# Design review: a nanobody against Butyrivibrio RNase H

The target is RNase H from an unclassified Butyrivibrio.

Target sequence: MDNIDLYIHTSIKGVNPTTGKHIYVLEFKSDKGPVTLTGGPKDIEEATSYLAELRAINEALGRLKKTCSINIHIQNRILASALQNKWFAAWKSSGYKNSKGEDVAHKEEWETFNELLKDNTIKTVVCDRHSYSSWMENECGA

Starting nanobody (VHH), numbered sequentially along the chain: QVQLQESGGGLVQPGGSLRLSCAASGTTISDKSMGWYRQAPGKERELVASIISGNKRIYAESVEGRFTISRDNVKNTLYLQMNSLKPEDTAMYYCRDYKTNSWGQGTQVTVSS

Co-folded model of the target and the binder:
């Protein structure tokens, strides 16, 4: 099973939904040297950083052609909690309902995540800066 | 003042190869983040490849495995080796210096049978 790093960035900051961009980098280390692929920058409207990062994760997962072990590097701590604690699995089992019987926030994106995850394994890394941060900010304009 | 000049474009058959050059003046490109972009008629400019700090190379999915970005610090020149060219690679190709947001004037690549 291949180990890969997925780096996520969004220009969206703050708590109010707004228009911005998201971008990802997939870094795959192989016997023949690293392979590094990007998707984006892509526009997103009416989004928080949570939604923007989750959608970028889904786009990156959709590019995987075989089962991987994925280190996901993101900044949004609430999204990180959902990933680290595997809330997405519990939501799938519950029909994406919270304890009050209401749809969980971003149900459609989490349905897509669960469909794309398949047999991949994930580990979540919360970090403010890494080797791609400056480049991603430049591509997104912030 | 940074100036970037692309060259090496031309007309080539599908399956052919070209090497684009981007000569830089007014700056040294060693350790700088730089990239190649392309724009086809009627389309938005898109990333092709970047080289960033730590010599990390980033490729768009559409060119991965076919194109290679590199630089020659002695000649102060950025390169894009393009192999297995396809008609959809037809575009004006631009190099970019990220720090100053400087762009070259472009070199045309046309892939046609």
């Amino acid at each position: 099973m291949d180990n890969i790093d997925l780096y996520i960035h969004t220009s969206i900051k703050g708590v109010n939904p707004t228009t911005g961009k998201h971008i990802y980098v997939l870094e795959f280390k192989s016997d023949k040297g690293p392979v590094t692929l990007t998707g984006g920058p892509k526009d997103i409207e009416e989004a928080t950083s949570y939604l923007a990062e989750l959608r970028a994760i889904n786009e990156a997962l959709g590019r995987l052609k075989k089962t991987c072990s994925i280190n996901i590097h993101i900044q949004n701590r609430i999204l990180a909690s959902a990933l680290q604690n595997k809330w997405f699995a519990a939501w799938k089992s519950s029909g994406y309902k919270n304890s009050k019987g209401e749809d969980v926030a971003h149900k459609e994106e989490w349905e897509t995540f669960n469909e794309l995850l398949k047999d991949n394994t994930i580990k979540t890394v919360v970090c403010d800066r890494h080797s791609y941060s400056s480049w991603m900010e430049n591509e997104c304009g912030a | 003042q940074v100036q970037l000049q692309e060259s090496g474009g031309g007309l080539v058959q599908p399956g052919g190869s070209l090497r684009l050059s981007c000569a830089a003046s007014g700056t040294t490109i060693s350790d700088k983040s730089m990239g190649w972009y392309r724009q086809a008629p009627g389309k938005e400019r898109e990333l092709v490849a970047s080289i960033i700090s730590g010599n990390k190379r980033i490729y768009a999915e559409s060119v991965e495995g076919r194109f290679t970005i590199s630089r020659d610090n002695v000649k102060n020149t950025l390169y894009l080796q393009m192999n297995s060219l396809k008609p959809e690679d037809t575009a004006m190709y631009y190099c970019r210096d990220y720090k100053t947001n400087s762009w070259g004037q472009g070199t045309q690549v046309t892939v046609s049978s």

All structures and binding effects described here are computed predictions, not measurements.

## CDR2 and CDR1

The swap R57L, when placed in the starting design, shifts predicted binding unfavorably. In the binder's CDR2, R57 only grazes target T36, while L57 makes a backbone hydrogen bond to it. However, binder Y59 loses its backbone pairing with T36, binder I58 stops resting against that threonine, and binder S50 no longer packs against target W135. The leucine seems to disturb how the rest of CDR2 sits, and the starting design stays.

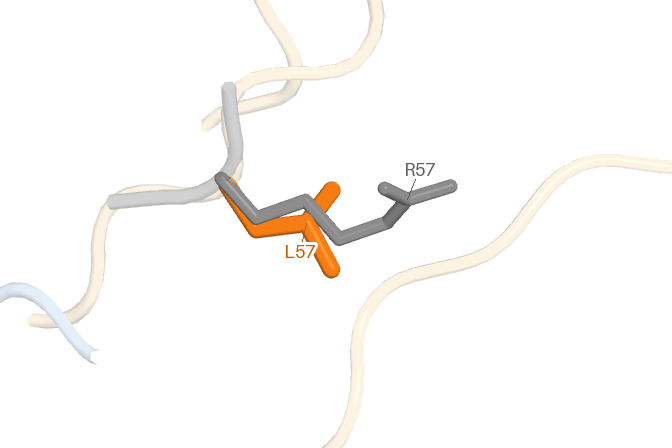
Binder swap R57L, with the old side chain in gray and the new one in orange; target residues, blue in these close-ups, are too distant to be drawn here. Throughout, dashed lines are the polar contacts of just the one model drawn; the discussion ignores those that don't recur across predictions.

Introducing S30K into the binder keeps its predicted affinity about the same. This CDR1 position has no lasting contact with the target as either serine or lysine. Binder I58 again loses its packing against target T36, which suggests that this contact alone matters little. The swap is not carried forward.

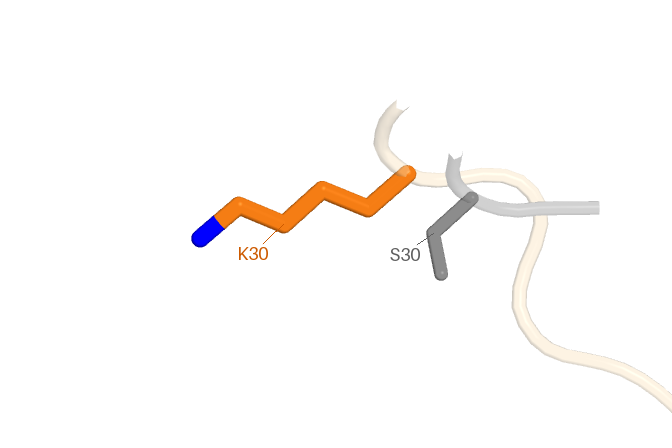
Binder swap S30K, with no target residue near enough to be drawn.

The thing to know about S53N with R57L is that the pair weakens the modelled interaction. In CDR2, S53 has no stable contact and N53 only brushes target S131, while L57 again forms its backbone hydrogen bond to target T36. Binder Y59 now loses its backbone pairing with target T36 and T38, and binder S50 its packing against target W135. Both mutants containing L57 disrupt the pairing with this target strand, making that a likely cause. Neither swap is kept.

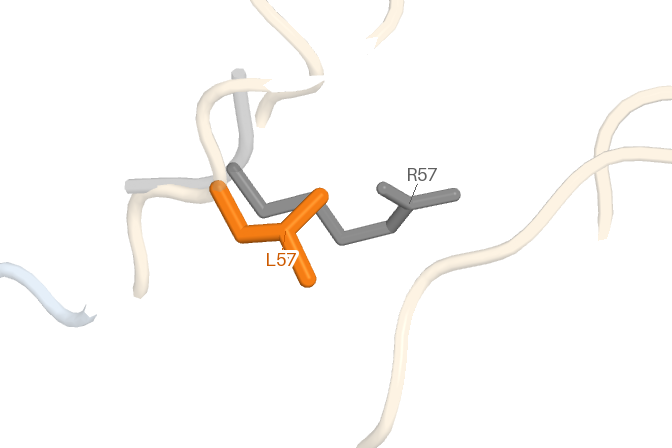
Binder swap R57L in the S53N and R57L mutant, with no target residue within drawing distance.

The binder bearing S50L and Y59R is predicted to underperform the starting design by a wide margin. Before the swaps, binder S50 hydrogen-bonds to and packs against target W135, and binder Y59 pairs its backbone with target T36 and T38. The mutant cannot be placed reliably on the target, so its new contacts are unknown. Leucine may crowd the tryptophan, or arginine may unsettle the strand pairing, but this mutant cannot separate the two. Both swaps are dropped.

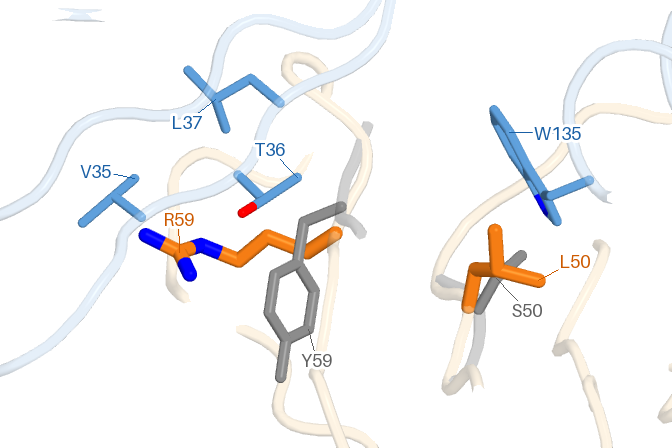
Binder swaps S50L and Y59R, laid onto the earlier design's pose, with target V35, T36, L37 and W135.

S53P and N55D, when placed together in the starting design, shift predicted binding favorably. Neither CDR2 position holds a steady contact with the target before or after. The visible gain is in CDR3, where binder Y98 adds a hydrogen bond to target E139. Proline restricts the backbone and aspartate often stabilizes turns, so the pair may favor a useful loop shape, although the contacts do not establish this or single out either swap. Both are carried forward in the best design so far.

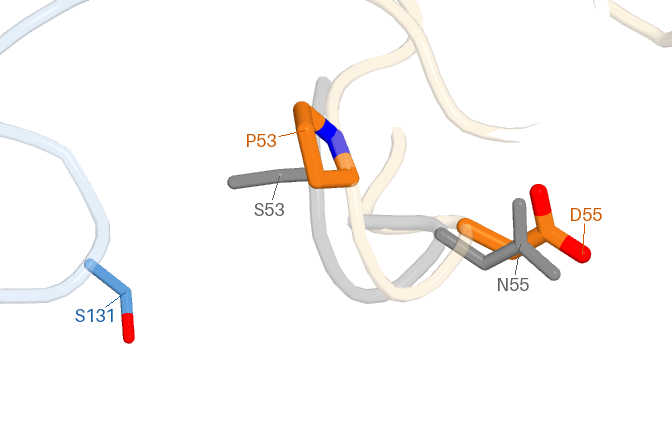
Binder swaps S53P and N55D, shown with target S131.

## Contacts with the W135 helix and the T36 strand

Introducing Y98L into the best design so far raises its predicted affinity. In CDR3, Y98 hydrogen-bonds to target W135 and E139 and lies against W135. L98 gives up those hydrogen bonds and packs against target W135 and N138. A smaller nonpolar side chain may fit this helix face better, and hydrogen bonds near solvent often add little because water can satisfy the same groups. L98 joins P53 and D55 in the best design so far.

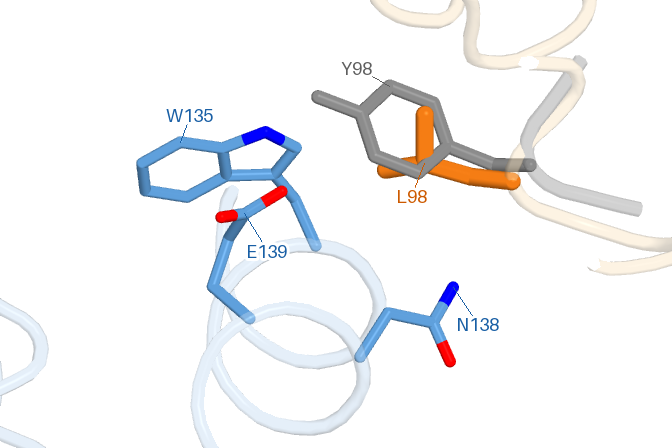
Binder swap Y98L beside target W135, N138 and E139.

The thing to know about Y59H is that it weakens the computed interaction. Binder Y59 pairs backbone to backbone with target T36 and T38, whereas H59 keeps only the link to T38. Binder L98 also loses its packing against target W135. Histidine has the same backbone groups as tyrosine, so the side chain probably matters indirectly, by holding this stretch in line with the target strand. Y59 stays.

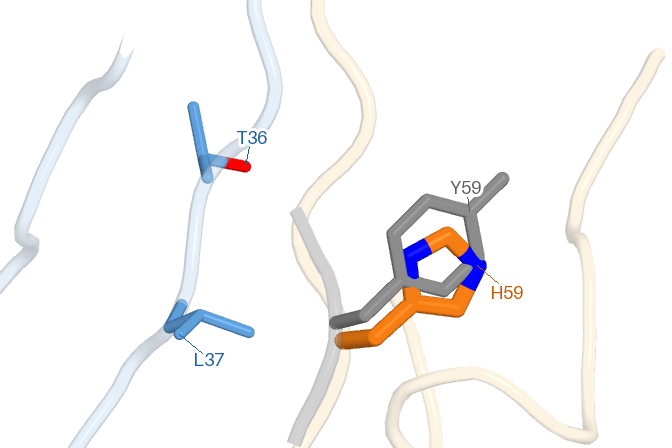
Binder swap Y59H, shown with target T36 and L37.

The mutant bearing S50L alone is predicted to fall far short of the best design so far. Binder S50 sits against target W135 and hydrogen-bonds to it, while with L50 no dependable bound arrangement emerges. Leucine removes the hydroxyl and adds bulk beside a large, rigid ring, and either change could be responsible. This swap may therefore be enough to explain the earlier result for S50L with Y59R, which leaves the effect of Y59R unknown. S50 is retained.

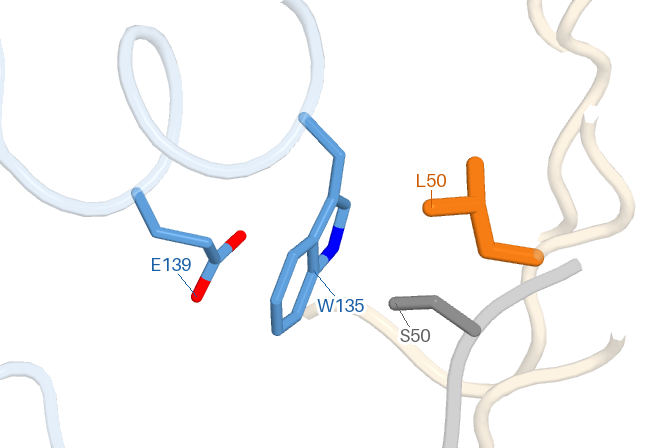
Binder swap S50L, shown with target W135 and E139.

D55N and L98Y, when placed in the best design so far, shift predicted binding unfavorably. Both restore starting residues, leaving P53 as the only change from the start. Binder position 55 has no steady target contact either way. Binder Y98 packs against target W135 and N138, as the leucine does, and adds hydrogen bonds to W135 and E139. The decline despite these added bonds agrees with the earlier preference for leucine, though D55N may contribute. D55 and L98 stay.

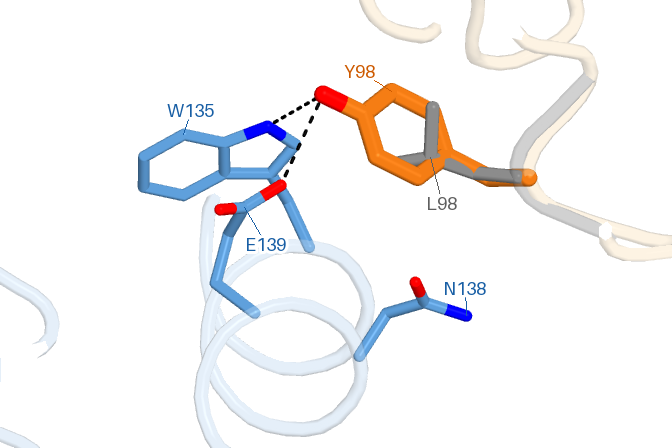
Binder swap L98Y in the D55N and L98Y mutant, with target W135, N138 and E139.

## The hydrophobic patch at Y132 and W135, and its polar edge

Introducing I52F and I58V into the binder sharply lowers its predicted affinity. Both CDR2 isoleucines lie against target Y132 and W135, and I58 also reaches target T36 and T38, bridging helix and strand. The mutant has no trustworthy placement from which to read contacts. Since both replacements are hydrophobic, shape is the likelier problem: phenylalanine may crowd the aromatic rings, or valine may leave a gap. Neither swap is kept.

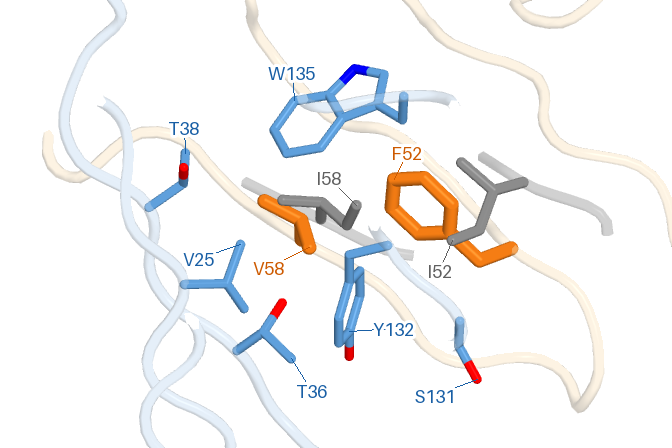
Binder swaps I52F and I58V among target V25, T36, T38, S131, Y132 and W135.

The thing to know about R57Q with L98Y is that the pair weakens the predicted interaction. Binder Q57, like the arginine, makes only glancing contact with target T36. Binder Y98 keeps the leucine's packing against target W135 and N138, extends it to E139, and hydrogen-bonds to W135 and E139. Again the tyrosine makes more contacts in a design that fares worse, so the contacts alone do not explain the result, and R57Q may share in it. The best design so far is unchanged.

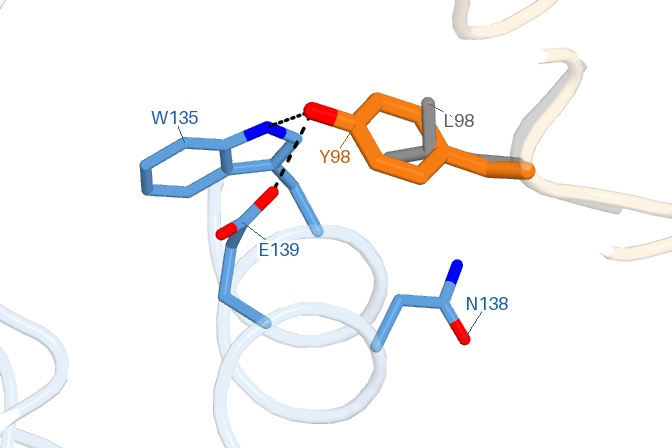
Binder swap L98Y in the R57Q and L98Y mutant, with target W135, N138 and E139.

The binder bearing I58V and L98N is expected to underperform the best design so far. Binder V58 keeps the isoleucine's contacts with target T36, T38, Y132 and W135, and adds packing against V25 and a backbone hydrogen bond to T36. Binder N98 still lies against target N138 and gains a backbone hydrogen bond to it and a hydrogen bond to E139, but it loses the leucine's contact with W135. Reduced nonpolar cover of the tryptophan is a plausible cost, although the effect of I58V cannot be separated out. Both swaps are set aside.

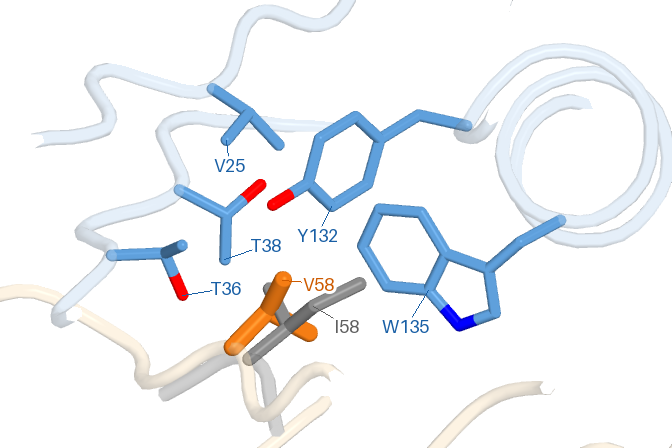
Binder swap I58V, shown with target V25, T36, T38, Y132 and W135.

I52S and I58L, when placed in the best design so far, shift predicted binding very unfavorably. The original isoleucines cover target Y132 and W135, whereas the mutant settles into no convincing complex. Serine removes much of the nonpolar surface at binder position 52, and leucine moves the branch point of the side chain at 58. Either could spoil a close fit against the rings, and both isoleucines stay.

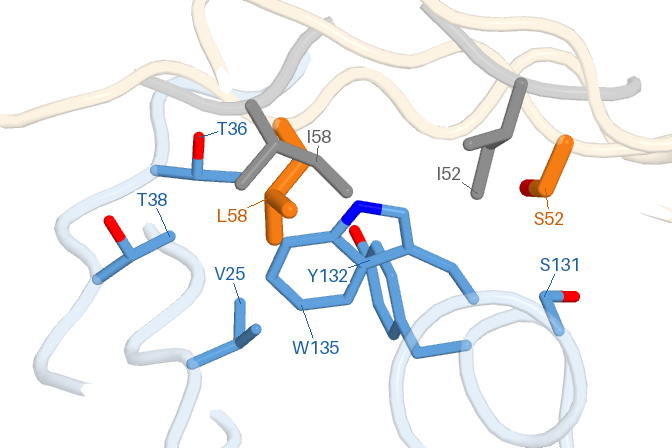
Binder swaps I52S and I58L among target V25, T36, T38, S131, Y132 and W135.

Introducing I58W alone greatly lowers the binder's predicted affinity. Binder I58 fits between the target's strand residues T36 and T38 and its helix residues Y132 and W135. With W58, the binder's position on the target becomes too uncertain to assign contacts. The simplest inference is that an indole is too large for this space, and the swap is dropped.

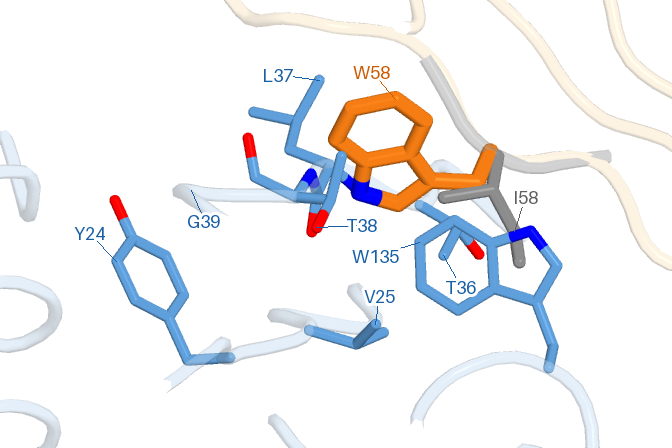
Binder swap I58W, laid onto the earlier design's pose, with target Y24, V25, T36, L37, T38, G39 and W135.

The thing to know about S50Y with R96T is that the pair severely weakens the modelled interaction. Binder Y50 still packs against target W135 but lacks the serine's hydrogen bond. In CDR3, R96 forms a salt bridge with target E139, while the short, neutral T96 has no lasting contact. Binder Y59 loses its backbone-to-backbone pairing with target T36 and T38, leaving a different backbone hydrogen bond to T36, and binder L98 comes away from target W135. Added bulk at 50 and lost charge at 96 could each contribute, and neither swap is kept.

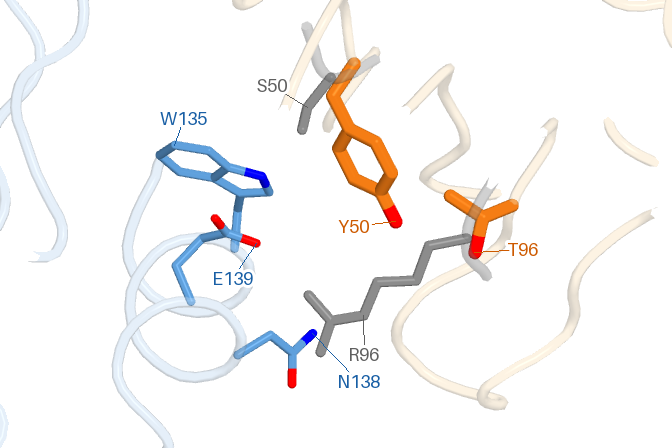
Binder swaps S50Y and R96T, shown with target W135, N138 and E139.

## The whole interface

The best design overall carries S53P, N55D and Y98L. It is predicted to bind far better than the starting design, and its interface is modelled with moderate confidence.

Final sequence: QVQLQESGGGLVQPGGSLRLSCAASGTTISDKSMGWYRQAPGKERELVASIIPGDKRIYAESVEGRFTISRDNVKNTLYLQMNSLKPEDTAMYYCRDLKTNSWGQGTQVTVSS

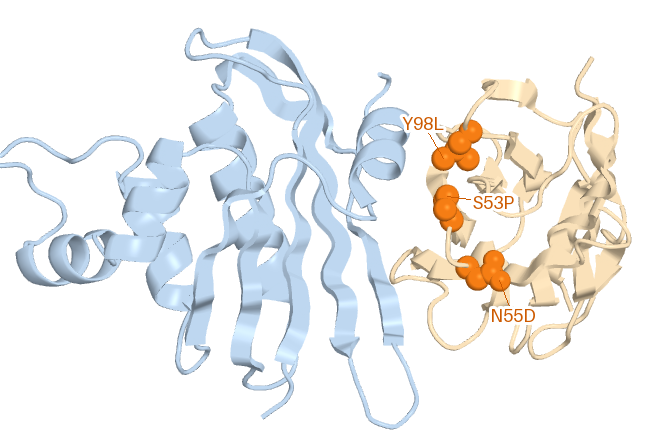
The whole final complex, with the target in pale blue, the binder in pale orange and the side chains changed by S53P, N55D and Y98L as orange spheres.

The predictions favor a binder that surrounds target W135 with closely fitting side chains. That means a small hydrogen-bonding serine at binder position 50, isoleucines at 52 and 58 that also cover target Y132, and leucine in preference to tyrosine at 98. They also favor intact backbone pairing between binder Y59 and target T36 and T38, with R57 left in place nearby. Binder P53 and D55 are favored as a pair, despite having no steady contact of their own.

Around this core, binder Y37 hydrogen-bonds to target E139, and binder R96, K56 and E61 form salt bridges with target E139, E27 and R63, respectively. Binder L47 lies against target W135, and binder E64 against target V35 and L37. None of these binder residues is swapped on its own, so the case for keeping them rests mainly on their modelled contacts.

The predictions argue against bulky residues at binder positions 50 and 58, against replacing I52 and I58 together, and against swaps at 57 or 59 that loosen the strand pairing. At position 98, they favor compact nonpolar packing against target W135 over additional hydrogen bonds.